Q: The target is a bacterial regulator of RNA terminal phosphate cyclase domain-containing protein: MKPIITFGFLGSTLDRAQGAERWSKWRPTVAMCQQEDLLISRLELLVEPKFAGLAKSVVADIAKVSPETQVVVHEFALKDPWDFQEVYERLYDFVRGYDFQAEKEDYLIHLTTGTHVAQICWFLLNEANFIPARLLQTSTSRSMTGFPHALRRSRSARWIS

The starting minibinder is: HPSRRRRIRIYREIIRRIRKFFPGLPELADILVQNVADKNFISYFRSLYESVKRIARGNPRLIRIADDIKRLLDSLRSRGLFDYPID

The predicted pose of the binder on its target:
């Protein structure tokens, strides 16, 4: 079975939490690594520099819940995260410089933590066949054991708004 | 209340048309639907159309997506959904 490699932006709002209560909050990037039926071997995490501190906390938490997941942090500087052209060009450059090994690895793109601009840019790159990946949306669900959320591998997941 | 009921029907019609125009691209439709509640969503969709058209660079799948966005905008205008005040 091929290891699963997932790309995604750090959710500056959705993944944000401090203190012990963070374990009670749905943080999509961390929760994605807590799924029993989905082992992410490597997470390529795109991080704007001003959220480097949050990234460090999220990486440490992933190491606690999924030591099998290698997290690679990529600095992703944007002047305006709502500018389609800037986000597309920066993401295109990242993808074109990435060494895809599709015969050895399976790729997912986690859309949920991105801005709507980032989500569309990922979608356009994938639709244009620049990324050999499947799209992943996640959402919360209540488990039978009272856990606050569960990850769904689905193309039709929802934002909480 | 009749004005609330009418506003809800208009939002549902806009969402239905978004999904109608992207039947093979449900992920794109879902992203677009998330933005319908923004009172500036028409400006957002126009900006998206222009951006996709610019980045397509002859890619036939991206050109088709741009054309579909334009057809959606034309459909919304022809039904008068552009001029509805969305508060």
């Amino acid at each position: 079975m091929k290891p699963i490699i997932t790309f995604g932006f750090l959710g500056s709002t959705l993944d944000r939490a401090q203190g012990a209560e963070r374990w009670s909050k749905w943080r999509p990037t961390v929760a994605m690594c807590q799924q029993e039926d989905l082992l992410i071997s490597r997470l390529e995490l795109l991080v704007e520099p001003k959220f480097a501190g949050l990234a460090k906390s999220v990486v440490a938490d992933i190491a606690k819940v999924s030591p099998e997941t290698q997290v690679v942090v990529h600095e992703f500087a944007l002047k305006d995260p709502w500018d389609f052209q800037e986000v597309y060009e920066r993401l295109y450059d990242f993808v074109r410089g990435y060494d895809f090994q599709a015969e050895k690895e399976d790729y997912l793109i986690h859309l949920t933590t991105g801005t709507h601009v980032a989500q569309i840019c990922w979608f356009l790159l994938n639709e244009a066949n620049f990324i050999p990946a499947r799209l992943l949306q996640t959402s919360t669900s209540r488990s039978m054991t009272g856990f606050p959320h569960a990850l769904r591998r689905s193309r039709s997941a929802r934002w909480i708004s | 209340h009749p004005s609330r009921r009418r506003r809800i029907r208009i939002y549902r019609e806009i969402i239905r048309r978004i999904r109608k125009f992207f039947p093979g691209l449900p992920e794109l439709a879902d992203i677009l639907v998330q933005n319908v509640a923004d009172k500036n969503f028409i400006s957002y969709f126009r900006s998206l159309y222009e951006s996709v058209k610019r980045i397509a660079r002859g890619n036939p799948r991206l050109i088709r997506i741009a054309d579909d966005i334009k057809r959606l905008l034309d459909s919304l205008r022809s039904r008068g959904l552009f001029d509805y005040p969305i508060d």

All structures and outcomes here are computed, and none is confirmed by experiment.

Is predicted binding better after the binder mutations E27D, L28M, L48F and L62I, or not?

A: Not better; it's predicted to be worse. The original residues, spread over helices 2 to 4, meet a largely hydrophobic target surface including F84, I120, F123 and L124. The variant cannot be placed reliably, so the cause is unclear.

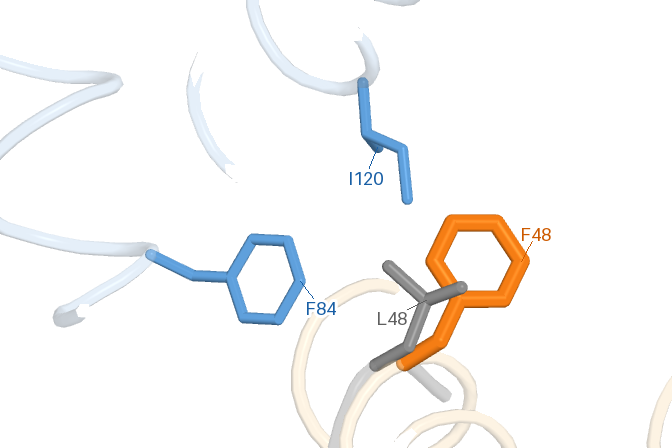
L48F overlaid on the earlier pose near target F84 and I120, with the old side chain gray, the new orange and target residues blue. Each close-up shows one of several predicted models, with close polar atoms joined by dashes; the text follows the consensus of the predictions, so the two can differ.

Q: Do L28K and R61L make the modelled binder stickier?

A: No, less sticky in the prediction, with no dependable pose. Helix 2's L28 rests against target F123, and helix 4's R61 forms a salt bridge with target E127. Each replacement probably mismatches its partner's chemistry.

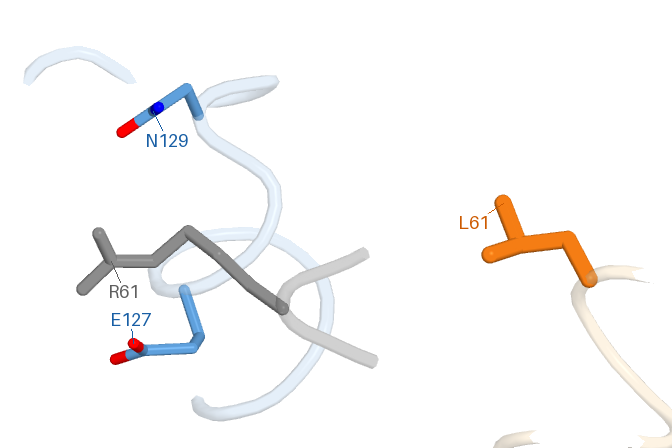
R61L overlaid on the earlier pose near target E127 and N129.

Q: How do D30S and L48F affect predicted affinity?

A: Predicted affinity decreases, and the pose is uncertain. Helix 2's D30 has no consistent partner, while helix 3's L48 meets target F84 and I120. Phenylalanine may crowd that spot, though its effect isn't isolated.

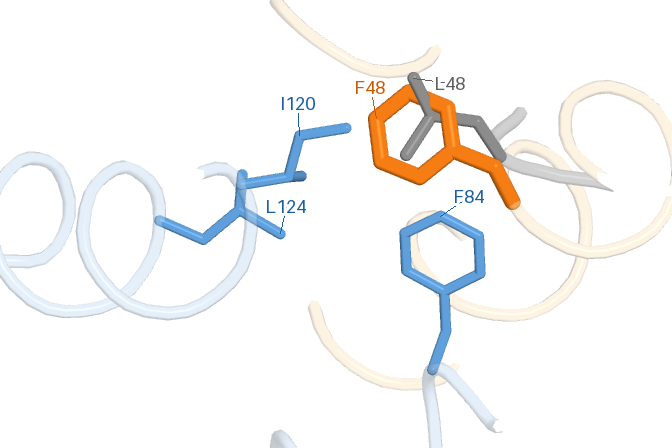
L48F near target F84, I120 and L124.

Q: I'm worried S51Y and V52K might wreck binding. Should I be?

A: Yes, binding is predicted to worsen. In helix 3, S51 touches target F84 and V52 touches target L124. No reliable pose emerges, but burying lysine's charge against leucine could be costly.

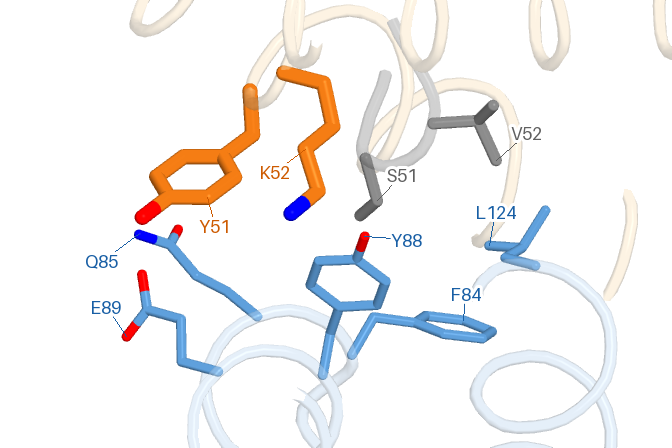
S51Y and V52K overlaid on the earlier pose near target F84, Y88 and L124.

Q: What verdict would you give L25F and S51F?

A: Favourable; predicted binding goes up greatly. Binder loop residue 25 keeps target F123 and adds E127. Where serine meets only target F84, F51 also reaches Q85, Y88 and L124. Both rings plausibly fill unused space, and this variant becomes the parent sequence for the next step.

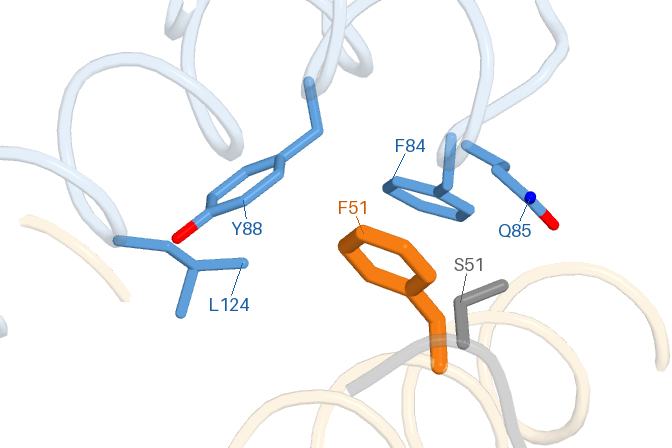
S51F near target F84, Q85, Y88 and L124.

Q: Predict the consequence of L48S and R54N for target engagement.

A: Probably weaker engagement. In helix 3, S48 keeps target F84 but loses I120, and N54 drops arginine's hydrogen bond to target Q85. Both replacements may be too short.

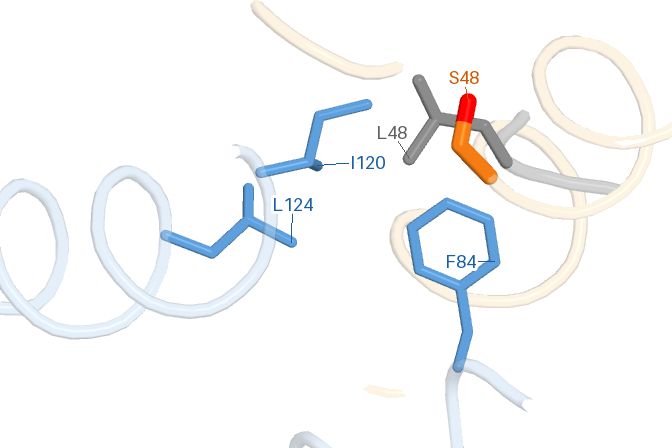
L48S near target F84, I120 and L124.

Q: Is predicted binding better after I31T and F51W?

A: No, it's predicted to be far worse, with no trustworthy pose. Helix 2's I31 lies against target H116, Q119 and I120, and threonine offers less hydrophobic surface. Tryptophan may also overfill F51's site by target F84 and Y88.

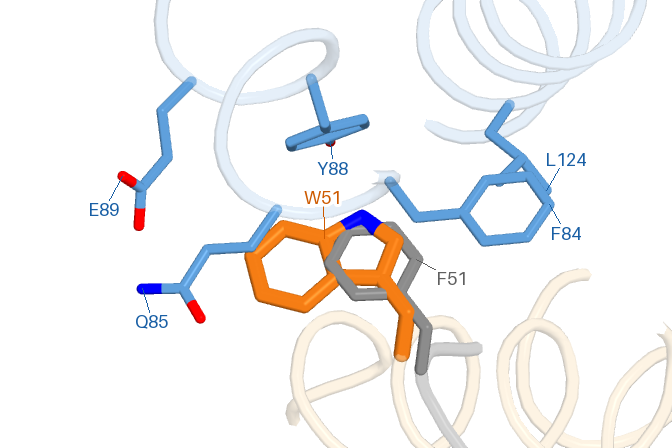
F51W near target F84, Q85, Y88 and L124.

Q: Do I31Q and Y44M make the modelled binder stickier?

A: No, it's expected to be much less sticky. Binder I31 and helix 3's Y44 both cover target I120, which may suit polar glutamine poorly. Without a reliable pose, that remains conjecture.

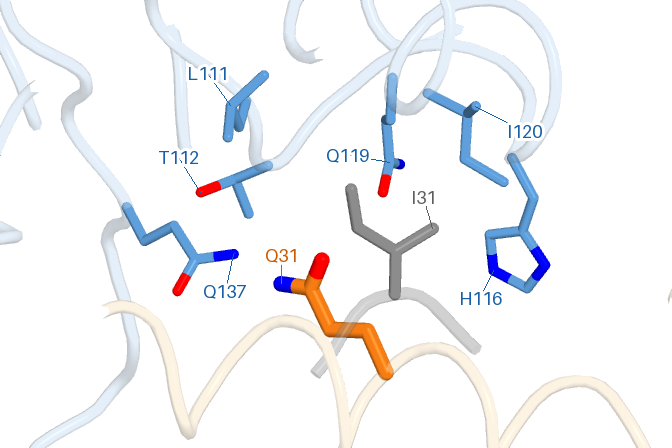
I31Q overlaid on the earlier pose near target H116, Q119 and I120.

Q: Evaluate the effect of L28F and L48G on affinity.

A: Computed affinity decreases. Binder residue 28 adds target I120 to its F123 contact, but G48 loses target I120 and only grazes F84. Glycine may leave a cavity and loosen helix 3.

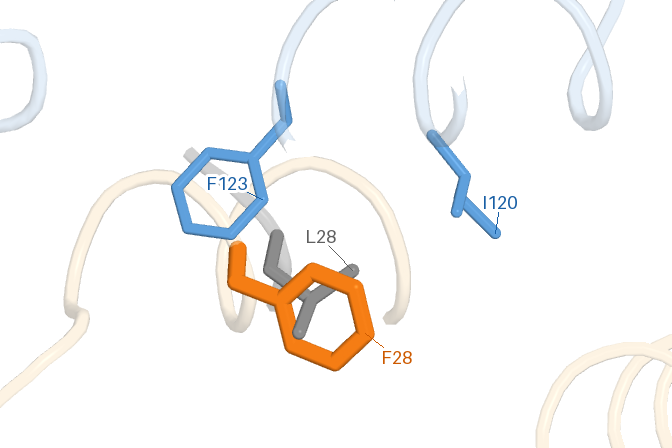
L28F near target I120 and F123.

Q: Should I worry about L28M and L48F?

A: Yes, binding is predicted to worsen sharply. M28 retains target F123 and F48 adds target L124, but binder Y44 and I65 lose target I120 and F123, respectively. The larger ring might push its neighbours away.

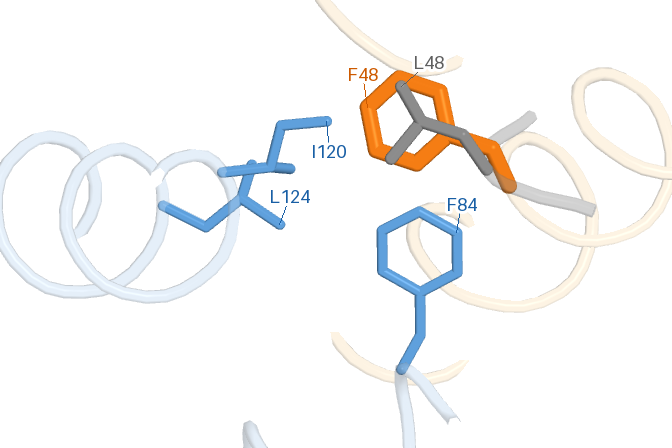
L48F beside target F84, I120 and L124.

Q: What's your verdict on Y44T and I55W?

A: Unfavourable; predicted binding goes down steeply. In helix 3, W55 keeps target Y88 and adds E89, but T44 loses target I120 and scarcely reaches F84. Threonine is probably too small to replace tyrosine's packing.

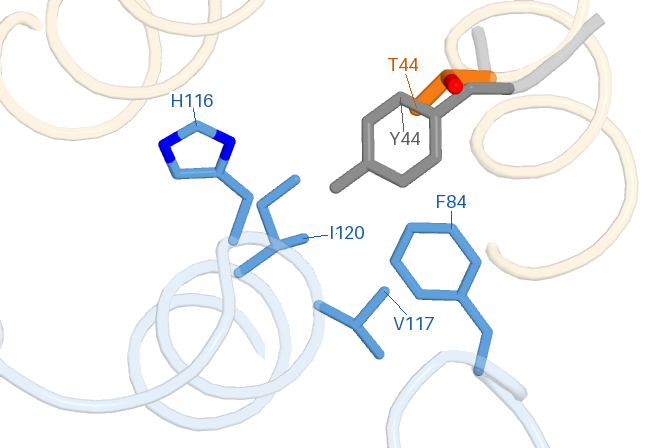
Y44T near target F84, H116, V117 and I120.

Q: Predict what I31N and Q34N do to engagement.

A: Probably weaken it. In helix 2, N31 trades isoleucine's packing for a hydrogen bond to target Q119, while the shorter N34 loses glutamine's bond to target H116. The binder shifts, suggesting these positions help anchor it.

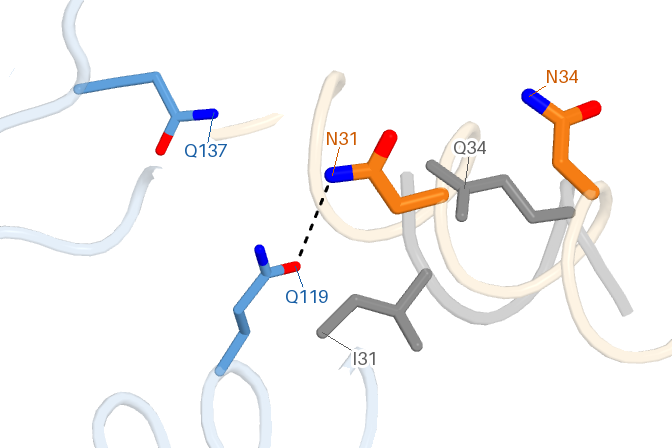
I31N and Q34N near target Q119 and Q137, with the old binder overlaid on the new pose.

Q: Is predicted binding better after N35A and S47R, or not?

A: Better, yes, in the prediction, and both join the parent sequence. Helix 2's residue 35 still meets target H116. Helix 3's R47 brushes target W82 as well as the F84 that serine skims. These small differences don't explain the gain.

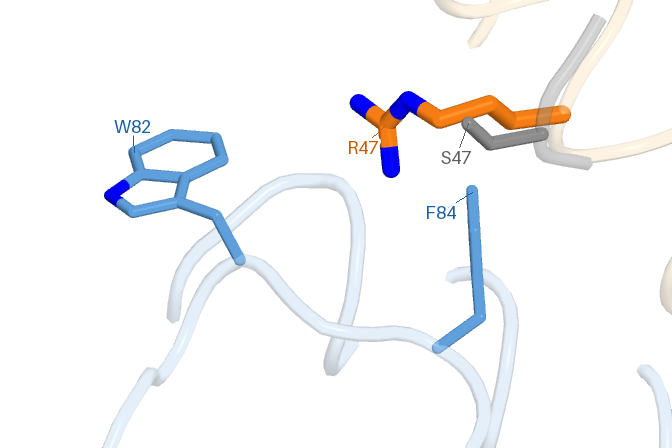
S47R near target W82 and F84.

Q: Do E27A, Q34R, Y44M and I65V make the modelled binder stickier?

A: Yes, it's predicted to be stickier, and all enter the parent sequence. Binder residue 34 leaves target H116 to hydrogen-bond with Q119, Q137 and the L111 backbone, while M44 preserves tyrosine's contacts. The smaller A27 in helix 2 and V65 in helix 4 retain only target F123. Arginine's reach may help, but no mutation can be credited alone.

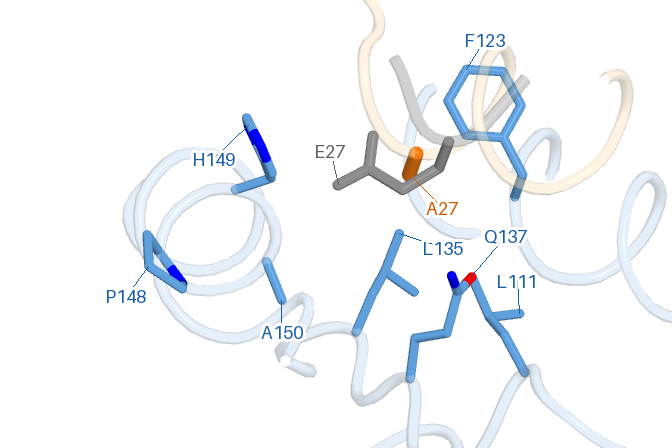
E27A near target L111, F123, L135 and Q137.

Q: Evaluate the effect of D38R and D68S on affinity.

A: No discernible effect on predicted affinity, so neither is kept. Loop residue R38 sits more firmly against target W82 and H116 than aspartate, perhaps offset by binder M44 losing target I120. Helix 4's residue 68 has no lasting contact either way.

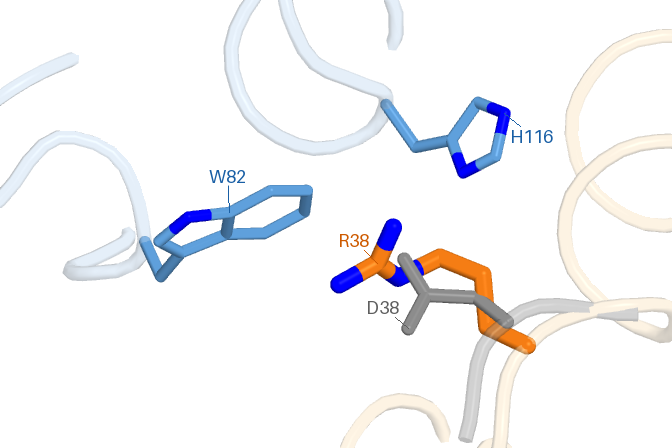
D38R near target W82 and H116.

Q: Should I be worried about L28I and F51D?

A: Yes, predicted binding is far worse. I28 keeps target F123 but loses I120, and D51 keeps target F84 but loses Q85, Y88 and L124. A short, charged side chain probably suits this largely hydrophobic patch poorly.

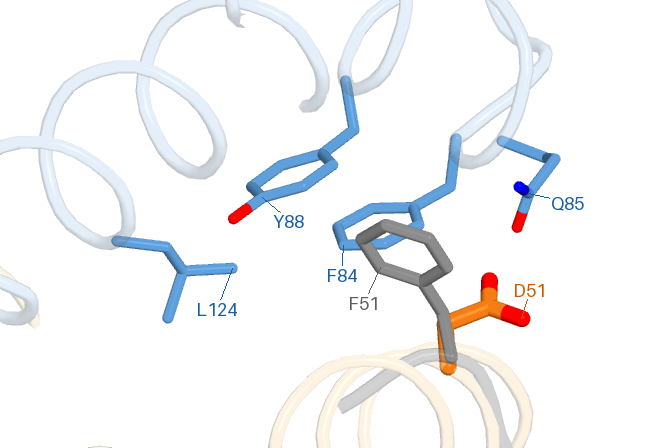
F51D near target F84, Q85, Y88 and L124.

Q: What verdict would you give D38R and K39P?

A: Neutral; predicted binding is flat, and the parent sequence stays. In the binder's loop, R38 again settles against target W82 and H116, while residue 39 has no steady partner before or after. Binder M44 again loses target I120, possibly cancelling any benefit.

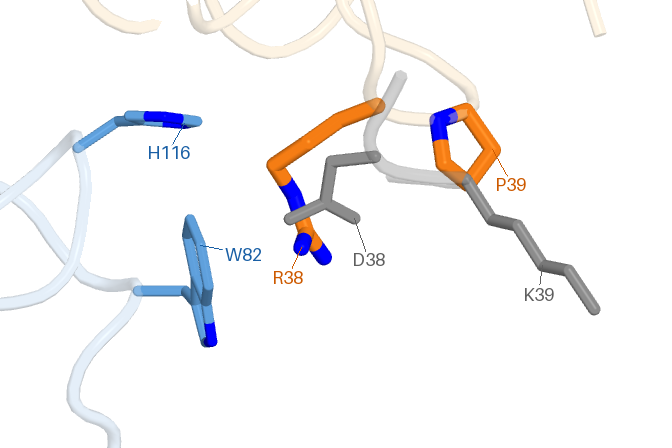
D38R and K39P with target W82 and H116.

Q: Which design is best overall?

A: Predicted to bind far better than the start, it carries L25F, E27A, Q34R, N35A, Y44M, S47R, S51F and I65V: HPSRRRRIRIYREIIRRIRKFFPGFPALADILVRAVADKNFISMFRRLYEFVKRIARGNPRLIRVADDIKRLLDSLRSRGLFDYPID

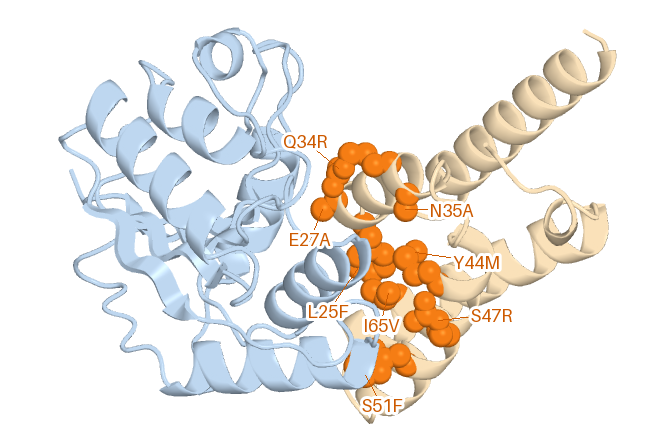
The final complex, with the target pale blue, the binder pale orange and side chains that differ from the start as orange spheres.

Q: What does this target want from a binder?

A: The predictions favour well-fitted hydrophobic side chains over target F84, Y88, I120, F123 and L124. The binder supplies phenylalanine at 25 and 51, leucine at 28 and 48, isoleucine at 31 and 55, valine at 52, and methionine or tyrosine at 44. Around that core, they favour long polar side chains: binder R34 bonds to target L111, Q119 and Q137, R47 to the target's W82 backbone, R54 to target Q85, and R61 to target E127.

Because the mutations come in groups, individual preferences are inferred. Still, the predictions favour avoiding polar residues at binder position 31, charges at 28, 51 or 52, a small residue at 44 or 48, and extra bulk such as phenylalanine at 48 or tryptophan at 51.